# Mutating a nanobody against a Rieske protein

The target is a Rieske (2Fe-2S) protein from Cellvibrionaceae.

Target sequence: MFHPLEKLHLLHEGYKRAFKVGHLHLLLIQSEGRTFLIENRCPHMDSPLGNGSVRQDIIRCPKHGIEFNLLTGKGSAPGCLAPLKIFTPAYEGNLIGIVL

Starting nanobody, numbered sequentially along the chain: DVQLVESGGGLVQAGGSLRLSCAASGFTFSNYWMYWGRQAPGKGREWVSGINPNGNVTAYASSVKGRFTISRDNAKNTLYLQMNNLKPEDTALYYCVKPKYPNSVFFDPGGKFSYWGQGTQVTVSS

Every structure and binding outcome here is a prediction from a computed interface, not a measurement.

Trial 1. The predicted annotation for W33→F is affinity-reducing. In the starting design, our first template, this CDR1 tryptophan rests against target L8, in a helix, and Y91, in a strand. With phenylalanine, the model finds no reliable binding pose. The smaller ring may be unable to cover both residues, so the template keeps W33.

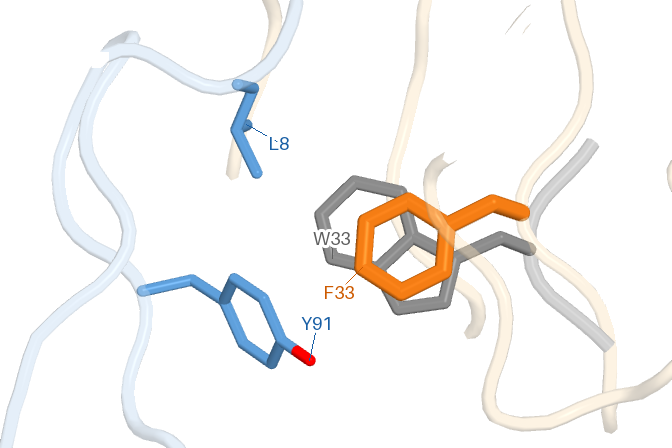
W33→F beside target L8 and Y91, with the old side chain in gray, the new one in orange and target residues in blue. Dashes in these pictures mark polar contacts in a single prediction; the text follows the consensus of the predictions, so the two can differ.

Trial 2. A59→N, in CDR2, enters as a predicted improvement on the template. Alanine only lies against the target's loop residue N94. Asparagine keeps that contact and adds a hydrogen bond to the backbone of target G93. Glycine has no side chain to shield its backbone, so a short amide is a natural partner, and the new bond probably explains the gain. N59 joins the template.

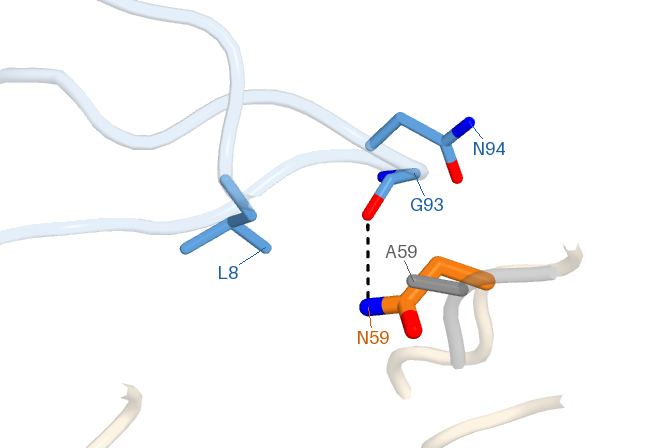
A59→N with target L8, G93 and N94.

Trial 3. Against the target, the F113→K variant is predicted to perform far worse than the template. This CDR3 phenylalanine covers target loop residues E13, E32 and G33. Two glutamates might seem to invite a positive charge, yet lysine yields no dependable pose. The patch seems to need a broad ring lying across it more than a complementary charge. F113 stays.

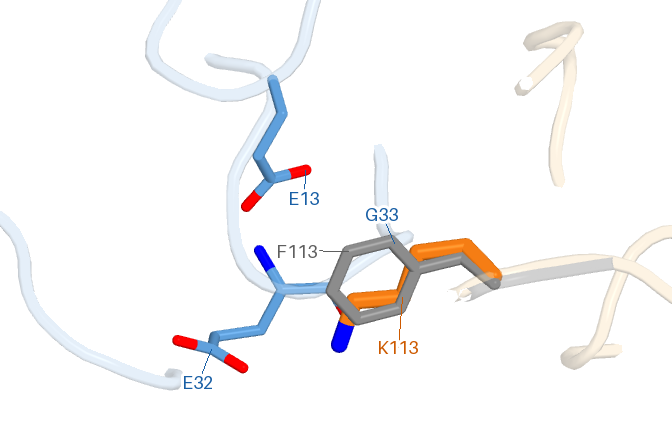
F113→K, laid onto the earlier design's pose, with target E13, E32 and G33.

Trial 4. If the binder takes on N59→A and G110→D together, its engagement with the target is expected to be impaired. The first mutation removes the amide that bonds to target G93. The second puts a charge at a CDR3 position with no consistent target contact, and may restrict the loop's shape. The pose becomes uncertain. Undoing trial 2 plausibly costs something, but the share due to D110 is unknown. Neither mutation is kept.

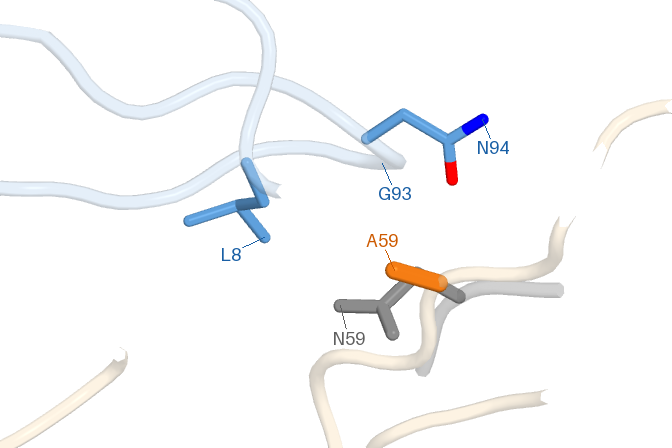
N59→A with target L8, G93 and N94.

Trial 5. Carrying N59→K, the modeled complex appears less stable than with the template. Lysine gives up the contacts with target G93 and N94 and lies against L8 instead. Binder Y60, in the framework, also loses its backbone hydrogen bond to N94, and F106 loses touch with target L11. Contacts gained by binder W33 with L8, and by N103 with the T35 backbone, apparently do not compensate. Lysine is probably too long for this spot, and N59 remains.

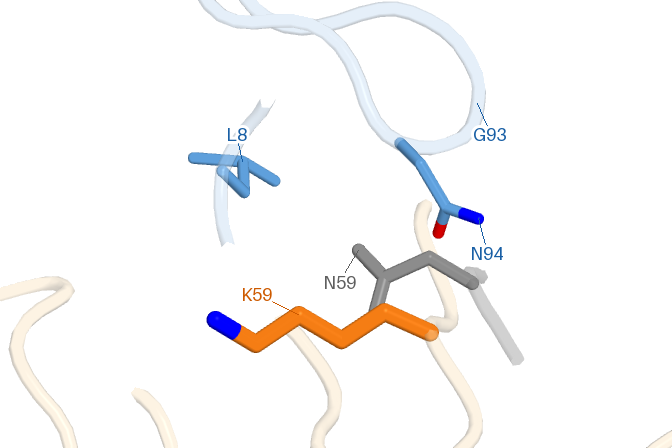
N59→K near target L8, G93 and N94.

Trial 6. The CDR3 pair F106→Y and F113→W earns a predicted annotation of affinity-enhancing. F106 sits against target L11, H12, E13 and Q30, and tyrosine retains all but L11. W113 covers the same E13, E32 and G33 as the phenylalanine it replaces. Both rings gain a polar group, which may suit this fairly polar surface. However, no new contact explains the gain, and neither mutation can be credited alone. Both pass into the template.

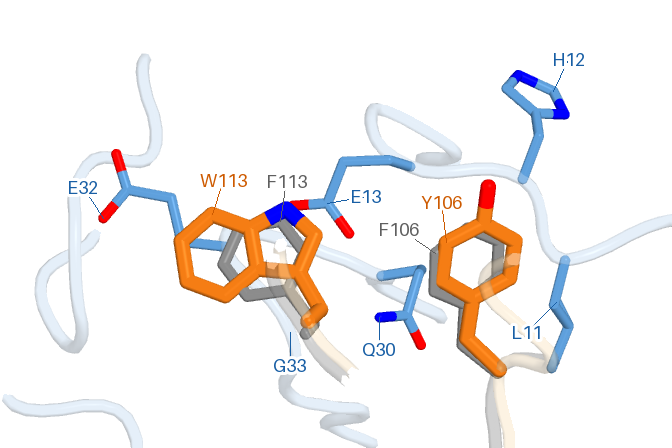
F106→Y and F113→W with target L11, H12, E13, Q30, E32 and G33.

Trial 7. Y101→K, in CDR3, registers as a predicted regression from the template. Tyrosine packs against target G33 and R34. Lysine keeps both contacts and adds a hydrogen bond to the backbone of target E32, but it also brings a positive charge close to R34. Repulsion and the loss of the flat ring probably outweigh the extra bond. The template retains Y101.

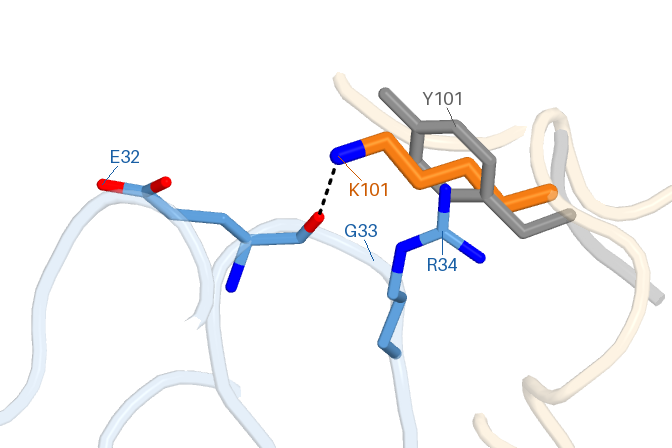
Y101→K with target E32, G33 and R34.

Trial 8. In the model, the Y101→I variant fares far worse against the target than the template does. Isoleucine carries no charge to repel target R34, yet no convincing pose emerges. Its short, branched side chain may fail to reach across G33 and R34 as tyrosine and lysine do, which suggests that hydrophobicity alone is not enough. The mutation is discarded.

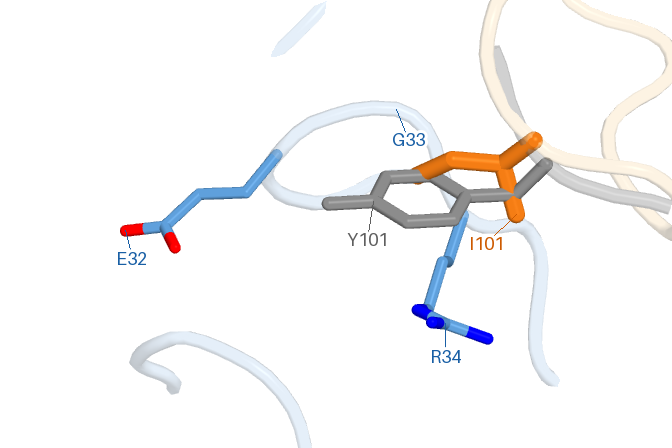
Y101→I with target E32, G33 and R34.

Trial 9. If the binder takes on V105→P, its predicted engagement with the target is greatly enhanced. This CDR3 valine nestles against target L8, T35 and Y91 and forms a backbone hydrogen bond to T35. Proline keeps all three packing contacts but loses the bond, and binder N103 loses its contact with R34 and its backbone bond to T35. In exchange, binder Y106 gains a hydrogen bond to the backbone of target E13, and framework W47 picks up contact with H9. The exchange alone hardly explains so large a gain. Proline restricts the backbone, so it may hold CDR3 in a shape that fits the target. P105 is carried forward.

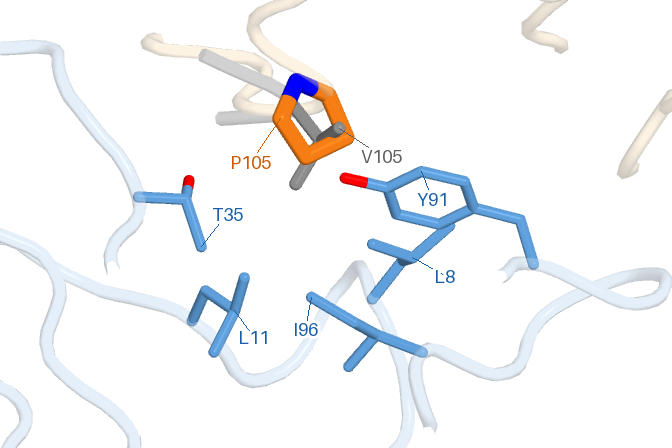
V105→P among target L8, L11, T35, Y91 and I96.

Trial 10. With Y101→R, the complex is computed to be less stable than with the template. Like lysine, arginine preserves tyrosine's packing on target G33 and R34 and bonds to the E32 backbone, while placing a positive charge near R34. Binder Y106 gains contact with G33 but loses L11, and W113 loses E13. Repulsion is again a likely cost, perhaps compounded by these shifts in the neighboring rings. Y101 stays.

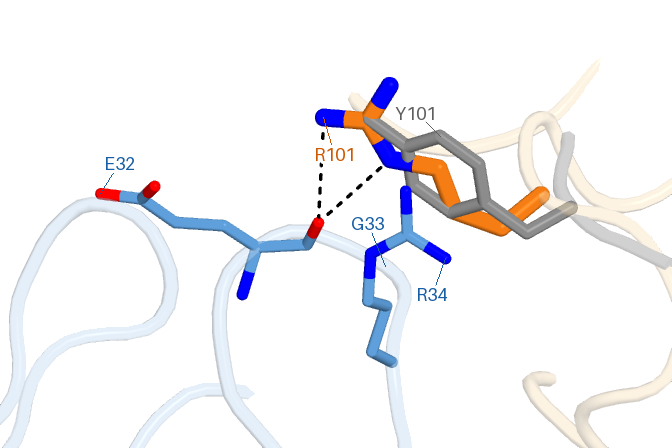
Y101→R with target E32, G33 and R34.

Trial 11. For Y101→K, now on the template containing P105, the predicted annotation is affinity-reducing. The contacts repeat those of trial 7: packing on target G33 and R34, a bond to the E32 backbone, and like charges close together. The proline evidently does not make this position more welcoming to lysine. The template is unchanged.

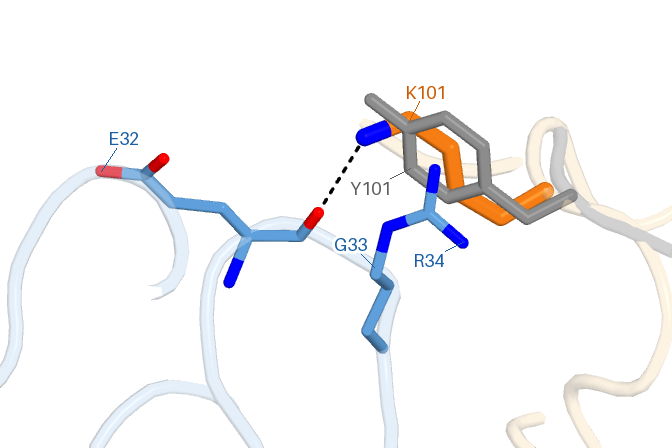
Y101→K beside target E32, G33 and R34.

Trial 12. Y101→G enters as a large predicted regression from the template. Glycine removes the side chain that covers target G33 and R34 and makes the loop more flexible, and the model cannot settle on a pose. A pattern emerges at position 101: long, positively charged replacements keep the packing and lose some ground, while shorter ones lose much more. Reach appears to matter, and tyrosine, which provides it without a charge, is retained.

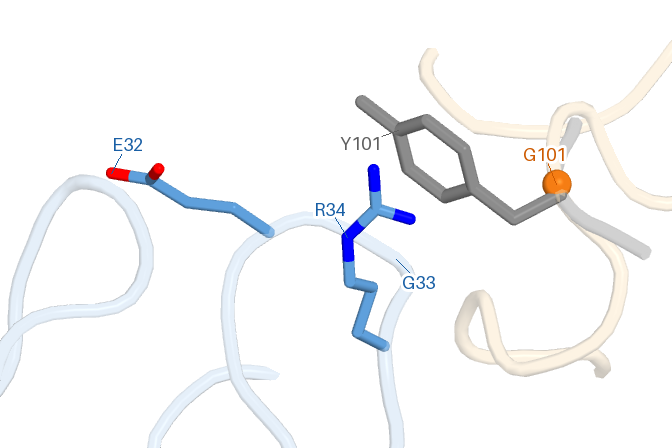
Y101→G, laid onto the earlier design's pose, with target E32, G33 and R34.

Trial 13. The variant combining W33→M and T58→L is predicted to perform far worse than the template. Methionine replaces the rigid ring on target L8 and Y91 with a flexible chain, while leucine replaces a CDR2 threonine that only grazes target G93. No trustworthy pose results. Trial 1 makes the loss of tryptophan the likelier cause, but the two effects are not separated. Both mutations are dropped.

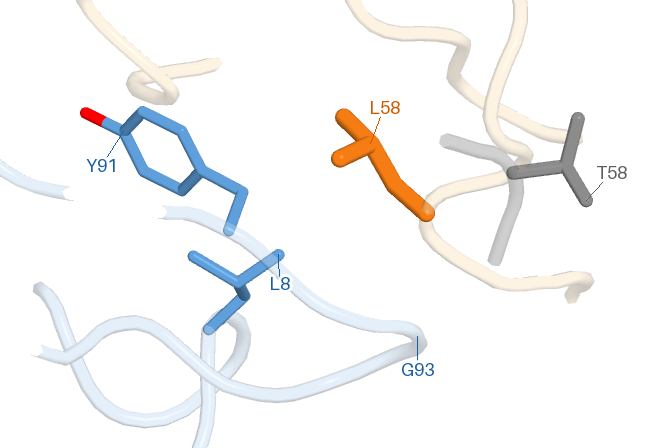
T58→L near target L8, Y91 and G93.

Trial 14. Should the binder take on W33→Y, its engagement with the target is expected to be severely impaired. Tyrosine is aromatic, but like phenylalanine it leaves the pose unresolved. Packing against target L8 and Y91 seems to depend on the size and shape of tryptophan's double ring, and an added hydroxyl may be unwelcome on this largely nonpolar patch. W33 stays.

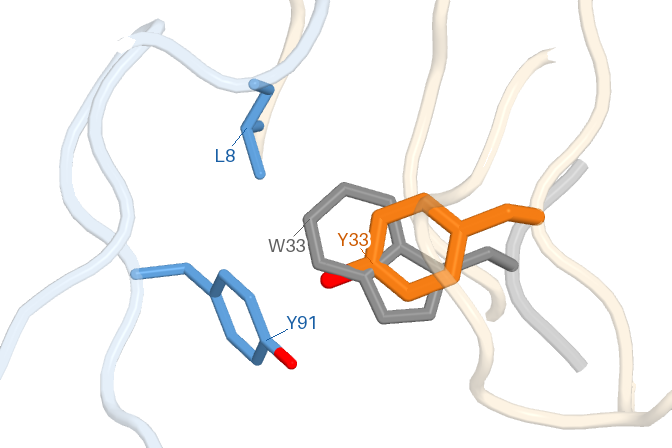
W33→Y with target L8 and Y91.

Trial 15. Carrying N59→E and W113→Y, the modeled complex appears far less stable than with the template. Glutamate touches target L8 and N94 but loses asparagine's hydrogen bond to the G93 backbone. Unlike an amide, its carboxylate cannot donate a hydrogen bond. Y113 covers target E13, E32 and G33 just as tryptophan does. The contacts point toward position 59, although this pair alone cannot settle the cause. The variant is set aside.

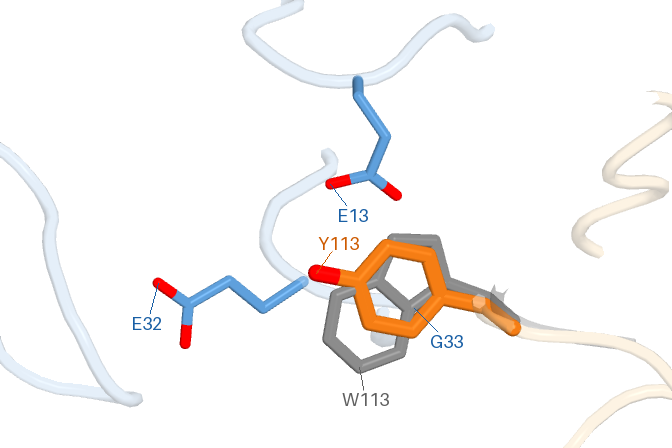
W113→Y with target E13, E32 and G33.

Trial 16. The predicted annotation for W113→Y alone is affinity-neutral. Tyrosine again preserves the packing on target E13, E32 and G33, so either ring seems adequate here. This suggests that N59→E drives the large loss in trial 15, possibly through the missing bond and an added negative charge near target E92. With no clear gain, the template keeps W113.

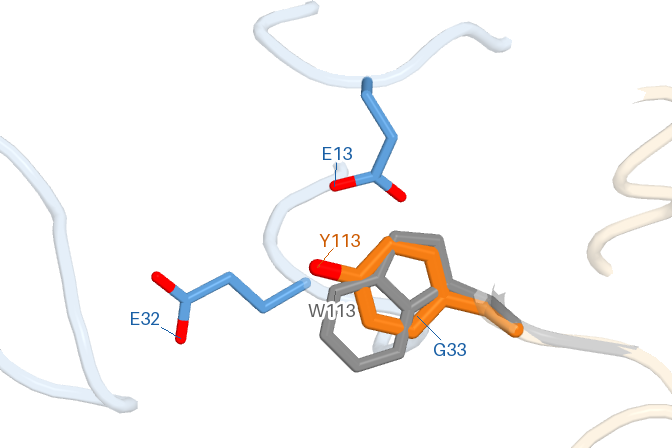
W113→Y beside target E13, E32 and G33.

Trial 17. V57→I, in CDR2, registers as essentially no predicted change from the template. Both side chains are branched and nonpolar, and both lean on target Y91. The extra carbon finds no new partner, which probably explains the tie. V57 is retained.

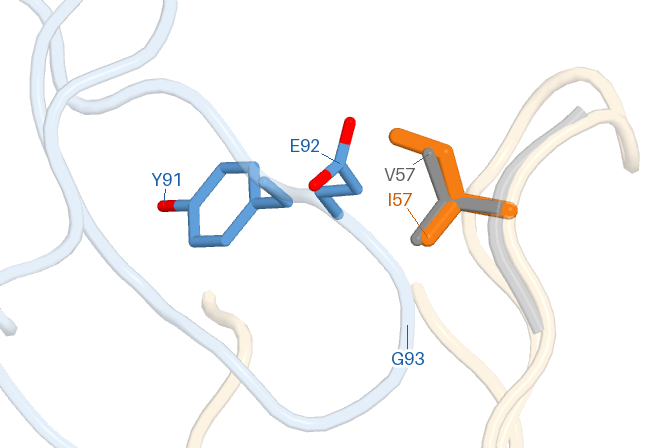
V57→I with target Y91, E92 and G93.

The best design overall is the template established in trial 9, carrying A59→N, V105→P, F106→Y and F113→W. Its interface is modeled with confidence, and it is predicted to bind far better than the starting nanobody.

Final sequence: DVQLVESGGGLVQAGGSLRLSCAASGFTFSNYWMYWGRQAPGKGREWVSGINPNGNVTNYASSVKGRFTISRDNAKNTLYLQMNNLKPEDTALYYCVKPKYPNSPYFDPGGKWSYWGQGTQVTVSS

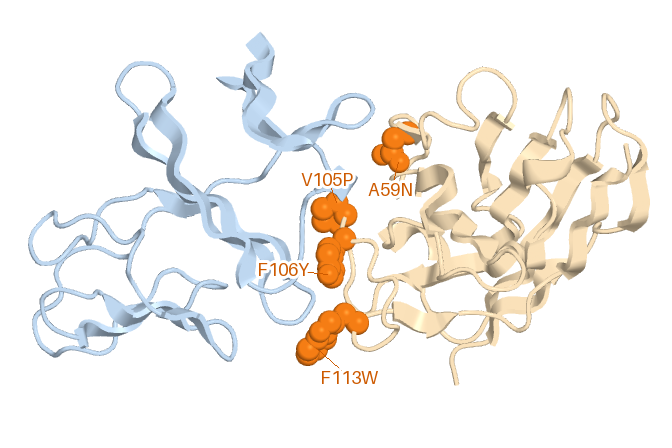
The final complex, with the target in pale blue, the binder in pale orange and the side chains that differ from the start as orange spheres.

For this target, the predictions favor nonpolar packing on L8 and Y91, supplied by tryptophan at binder position 33 and proline at 105, with valine or isoleucine at 57 also meeting Y91. They favor asparagine at 59, whose short amide bonds to the target's G93 backbone. Across the more polar surface they favor aromatic rings: Y101 on target G33 and R34, Y106 on L11, H12, E13 and Q30, and tryptophan or tyrosine at 113 on E13, E32 and G33. Binder W47 on target H9, and hydrogen bonds from Y60 to N94 and from S104 to G33, complete the interface, though these positions are untested.

The predictions disfavor smaller side chains at 33, long charged ones at 59, short or positively charged ones at 101, and lysine at 113 despite the nearby glutamates. On this surface, they reward well-fitted rings more consistently than added charge or a greater number of hydrogen bonds.